# Mutating a nanobody against adenylosuccinate synthetase

The target, adenylosuccinate synthetase from Limosilactobacillus: GHEYCTFTGRPRRVGWFDTVAMRHARRVSGLSVLSLNLLDVLTGLKTVKLCKAYKLDGKVIDYYPASLKELDRCEPVYEEMPGWDEDITGVKKFEDLPVNAQNYLKRVSELSETPLATVSVGADRIQTIIVKDPWEL

The starting nanobody: EVQLVESGGGLVQPGGSLRLSCAASGYTVSDSIGGWYRQAPGKGREFVAAINRTGRTYYADSVKGRFTISRDNSKNTVYLQMNSLRAEDTAVYYCAAMTDDDPDGQYWGQGTQVTVSS

Residues are numbered sequentially along each chain, not by an antibody scheme. The site takes in the target's loop residues Phe7 and Val14 to Trp16, and its stretch from Leu38 to Lys49, which includes a short helix. All structures, and every gain, loss or lack of change, are computational estimates rather than measurements.

## I33L/N52Y

What happens when binder Ile33 in CDR1 becomes leucine and Asn52 in CDR2 becomes tyrosine?

Prediction: Binding is much weaker, with no reliable pose. Ile33 lies against target Phe7, Val41, Leu42 and Leu45, while Asn52 hydrogen-bonds to the target's Asp40 backbone. A bulky ring may not fit there.

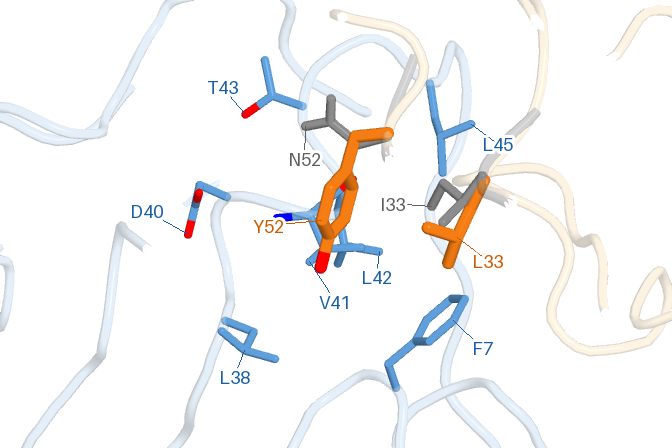
I33L/N52Y overlaid on the earlier pose near target Phe7, Asp40 and Val41, with old side chains gray, new ones orange and target residues blue. In every panel, a dashed line is a polar contact in that particular model; the text counts only contacts that most of the models share.

## I33L/Y58L

What if leucine replaces both Ile33 and CDR2's Tyr58?

Prediction: The mutant is far inferior by the score and cannot be placed confidently. Tyr58 touches target Val41 and hydrogen-bonds to Asp40, which leucine's side chain cannot do.

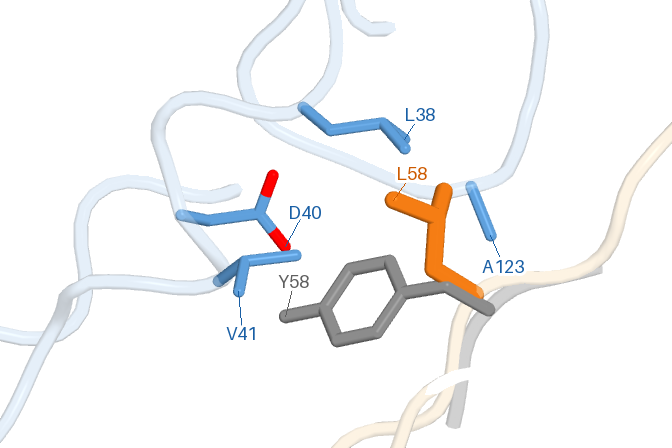
Y58L overlaid on the earlier pose near target Leu38, Asp40 and Val41.

## I33E/N52T/D100T

How do glutamate at 33 and threonines at 52 and CDR3 position 100 fare?

Prediction: Binding is greatly reduced, and no dependable pose emerges. Glutamate brings charge to a greasy patch, probably at a cost. The threonines may also disturb hydrogen bonds, including Asp100's to target Lys46 and Thr47.

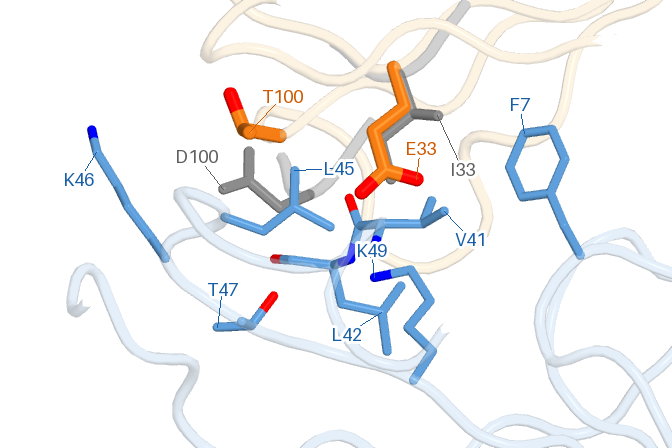
I33E and D100T overlaid on the earlier pose near target Val41, Leu45 and Thr47.

## R53G/T54I/R56D

What follows from putting glycine, isoleucine and aspartate into CDR2?

Prediction: Binding is far weaker and the pose uncertain. Arg53 hydrogen-bonds to target Gly44's backbone, Thr54 grazes target Thr43, and Arg56 pairs with target Asp87. Aspartate could turn that attraction into repulsion.

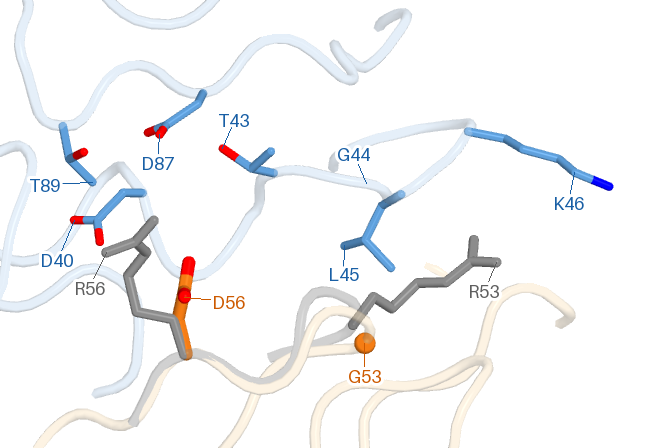
R53G and R56D overlaid on the earlier pose near target Gly44 and Asp87.

## R56Y/G105V

What about tyrosine at 56 with valine at CDR3 position 105?

Prediction: Binding drops sharply, leaving no credible pose. Tyrosine cannot form Arg56's salt bridge. Gly105 makes a backbone hydrogen bond to target Trp16, and branched valine may hinder that close approach.

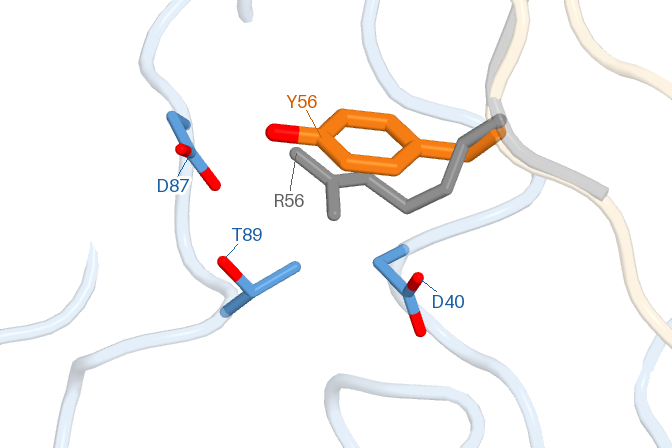
R56Y overlaid on the earlier pose near target Asp87 and Thr89.

## Y58V/D102P

How does valine at 58 combine with proline in CDR3?

Prediction: The mutant binds much more weakly, without a convincing pose. Valine lacks Tyr58's ring and hydroxyl for engaging target Asp40. Asp102 only brushes target Lys49, but proline could reshape the binder's loop.

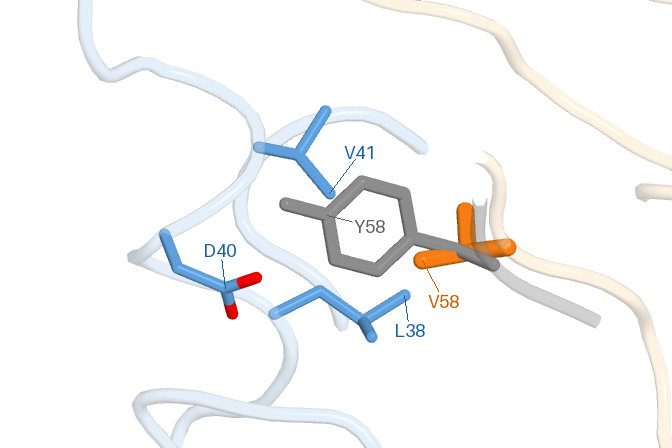
Y58V near target Leu38, Asp40 and Val41.

## I33F/G34V/D100R

What do larger side chains do at 33, 34 and 100?

Prediction: Binding is greatly reduced, and placement is unreliable. Gly34 has no lasting target contact. Phenylalanine may crowd Ile33's patch, while arginine reverses Asp100's charge beside target Lys46.

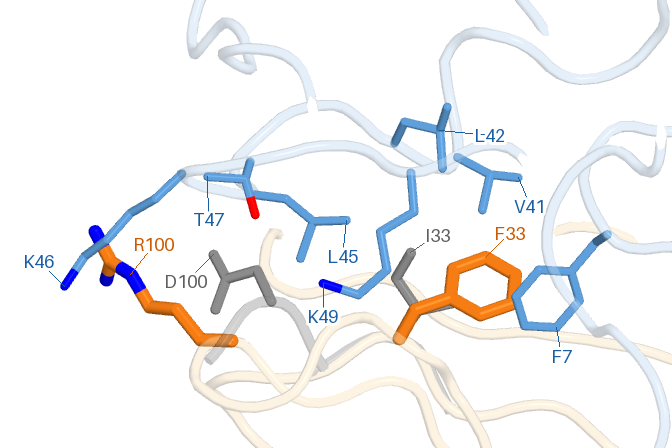
I33F and D100R overlaid on the earlier pose near target Phe7, Leu45 and Lys46.

## G35R/T54Y

What if CDR1's Gly35 becomes arginine and Thr54 becomes tyrosine?

Prediction: The mutant is far inferior by the score, with no trustworthy pose. Neither original residue touches the target much, so contacts do not explain this. Arginine might disrupt the nanobody's own packing.

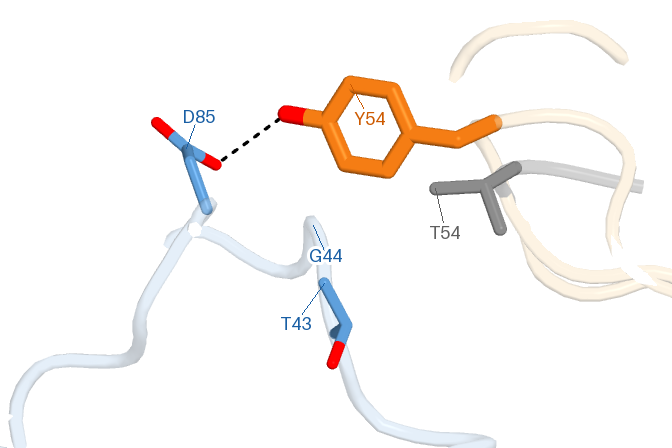
T54Y near target Thr43, Gly44 and Asp85.

## R53L/D104E

What comes of leucine at 53 and glutamate at CDR3 position 104?

Prediction: Binding is stronger, and both mutations carry forward. Leu53 still rests on target Gly44 and Leu45 but loses arginine's hydrogen bond, while Glu104 loses aspartate's faint contact with target Tyr78. A nonpolar residue may suit position 53, though no new contact explains the gain.

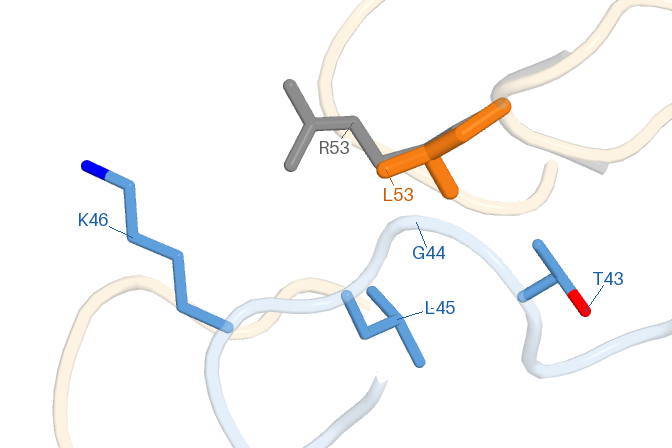
R53L near target Gly44 and Leu45.

## L53A/T54I

What if Leu53 shrinks to alanine and Thr54 becomes isoleucine?

Prediction: The mutant binds more tightly and becomes the best design so far. Ala53 touches target Gly44 but no longer Leu45. Ile54 settles against target Thr43, which threonine only grazed, and binder Tyr37 and Trp108 gain contact with target Pro11. The added nonpolar packing plausibly outweighs the losses.

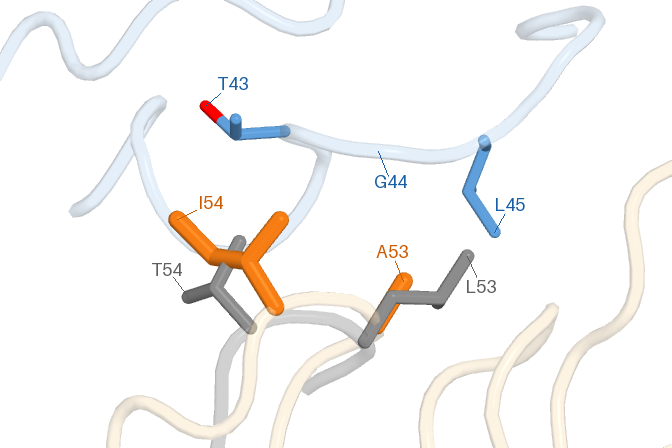
L53A/T54I near target Thr43, Gly44 and Leu45.

## N52R/A53V/Y58F

How do arginine, valine and phenylalanine fare in CDR2?

Prediction: Binding is much weaker than for the best design so far, and the pose is unresolved. Valine adds bulk beside target Gly44. Arginine may be too long to copy Asn52's backbone bond, and phenylalanine lacks Tyr58's hydroxyl, so both could loosen the hold on target Asp40.

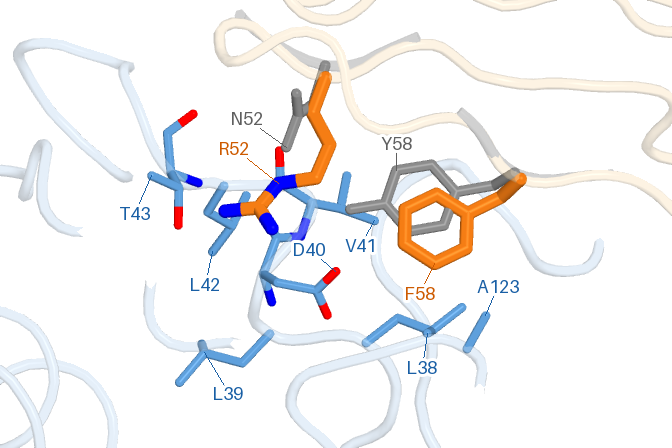
N52R and Y58F overlaid on the earlier pose near target Asp40 and Val41.

## A96N/M98L/P103A

What happens with asparagine, leucine and alanine in CDR3?

Prediction: Binding is improved, and all three mutations are kept. Leu98 retains methionine's contacts with target Gly15 and Trp16 but leaves Thr6 and Phe7. Asn96 also leaves target Phe7, and Ala103, like proline, only skims the target.

Binder Phe47 now meets target Phe7, and Asn52 gains a hydrogen bond to target Val41's backbone. This rearrangement may explain the gain, but no single mutation can be credited.

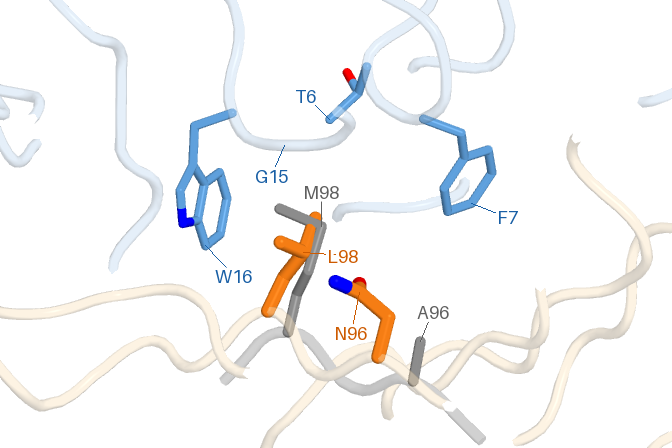
A96N and M98L near target Phe7, Gly15 and Trp16.

## Y58S/D101E/D102E

What about serine at 58 with two longer acids in CDR3?

Prediction: Binding is far weaker, and no clear pose remains. Serine offers a hydroxyl but probably cannot replace Tyr58's coverage of target Leu38, Asp40 and Val41. Asp101 grazes target Lys49 and Asp102 bonds to it through the backbone, so the glutamates may matter too.

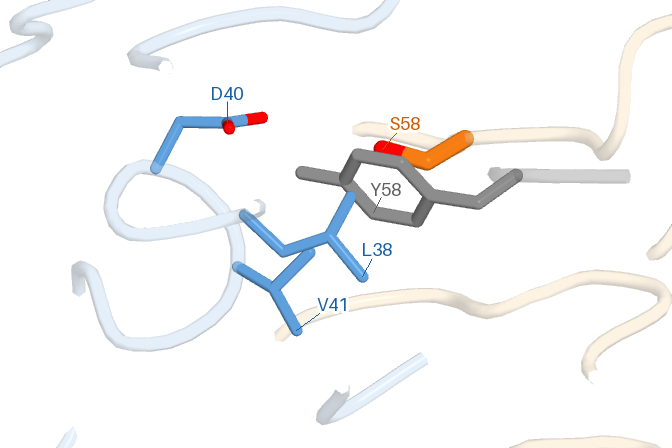
Y58S near target Leu38, Asp40 and Val41.

## I33V/D102G/E104D

What does shortening the side chains at 33, 102 and 104 do?

Prediction: The mutant is inferior by the score. Val33 keeps target Val41 but, one carbon shorter, misses Leu45. Positions 102 and 104 lose backbone hydrogen bonds to target Lys49 and Tyr78, suggesting a looser CDR3.

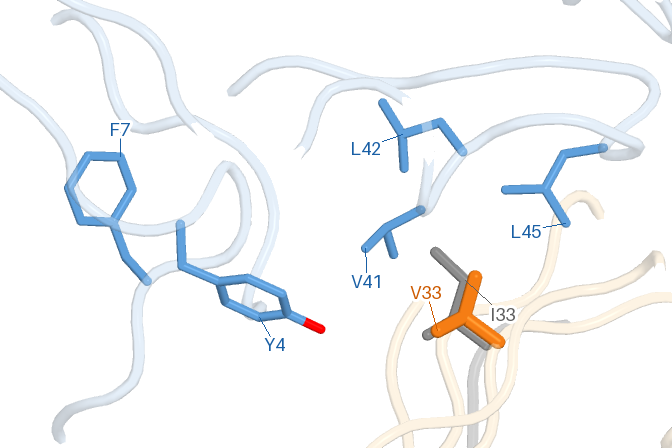
I33V near target Val41 and Leu45.

## I54L/L98N

What if Ile54 becomes leucine and Leu98 becomes asparagine?

Prediction: Binding is reduced. Leu54 still meets target Thr43. Asn98 trades target Gly15 for Phe7 and hydrogen-bonds to Trp16, but binder Phe47 and Ala50 lose target Phe7. The new polar bond apparently does not repay the lost packing.

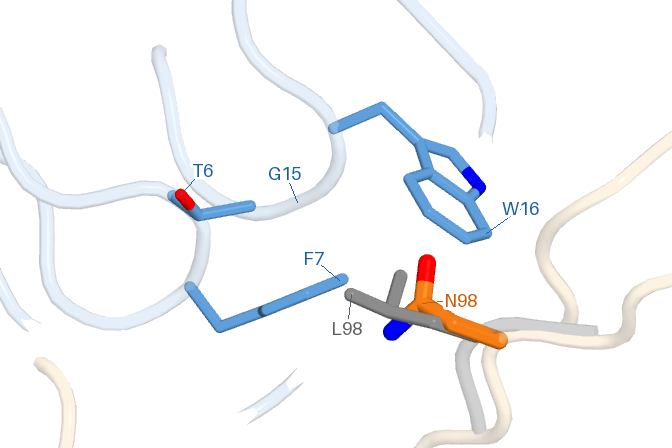
L98N near target Phe7, Gly15 and Trp16.

## R56S/A103G

How do serine at 56 and glycine at 103 compare?

Prediction: Binding is essentially unchanged, and neither mutation is adopted. Arg56's salt bridge to target Asp87 disappears, as does Ala103's slight touch on target Tyr78. The bridge therefore seems dispensable here, perhaps because water competes for exposed charges.

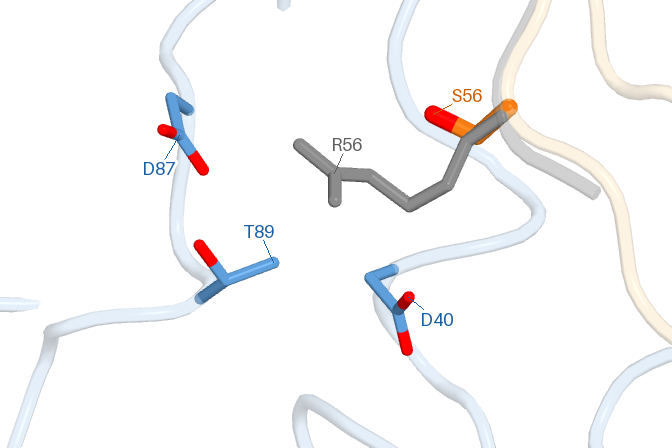
R56S near target Asp87 and Thr89.

## Y58L/D100Q

What follows from leucine at 58 and glutamine at 100?

Prediction: The mutant binds more weakly, and its pose shifts. Leu58 keeps target Leu38 and Val41 but loses Asp40. Gln100 still bonds to the backbone of target Lys46 and Thr47, yet loses Asp100's link to Lys49. Either loss could contribute.

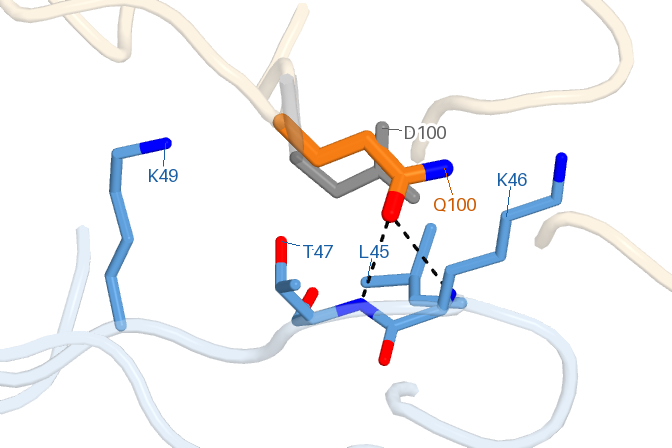
D100Q near target Lys46, Thr47 and Lys49.

## L98H/D100L

What about histidine at 98 with leucine at 100?

Prediction: Binding is weaker. Leu100 lies along target Leu45 to Thr47 without any of aspartate's hydrogen bonds. His98 exchanges target Gly15 for Phe7, and binder Phe47 and Ala50 again lose that ring, hinting that position 98 influences how the nanobody sits.

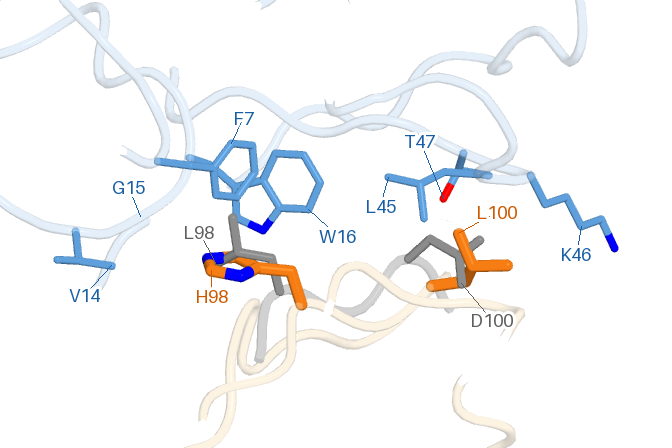
L98H/D100L near target Phe7, Trp16, Lys46 and Thr47.

## What does this target want from a binder?

The best design overall carries R53A/T54I/A96N/M98L/P103A/D104E. It has a confidently modelled interface and is predicted to bind much more tightly than the start.

Its sequence: EVQLVESGGGLVQPGGSLRLSCAASGYTVSDSIGGWYRQAPGKGREFVAAINAIGRTYYADSVKGRFTISRDNSKNTVYLQMNSLRAEDTAVYYCNALTDDDAEGQYWGQGTQVTVSS

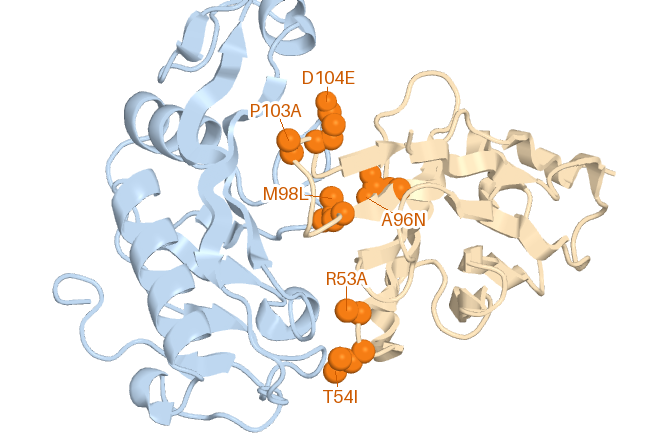
The final complex, with the target pale blue, the binder pale orange and side chains that differ from the start as orange spheres.

Every mutant combines changes, so preferences at single positions are inferences. The predictions favor nonpolar binder residues at the main packing sites: Ile33 against target Val41 and Leu45, Phe47 and Ala50 against target Phe7, and Leu98 against target Gly15 and Trp16. They also favor small Ala53 and branched Ile54 over target Gly44 and Thr43.

The favored polar anchors are Asn52 for the backbone of target Asp40 and Val41, Tyr58 with both ring and hydroxyl for target Asp40, and Asp100 along target Lys46 to Lys49. CDR3 adds backbone hydrogen bonds, including Gly105's to target Trp16, while Arg56's salt bridge appears optional.

The predictions argue against replacing Ile33, Asn52, Tyr58 or Asp100, since every mutant that does so fares worse. They also discourage polar residues at 98, an acid at 56, and bulk in place of the binder's glycines at 34, 35 and 105.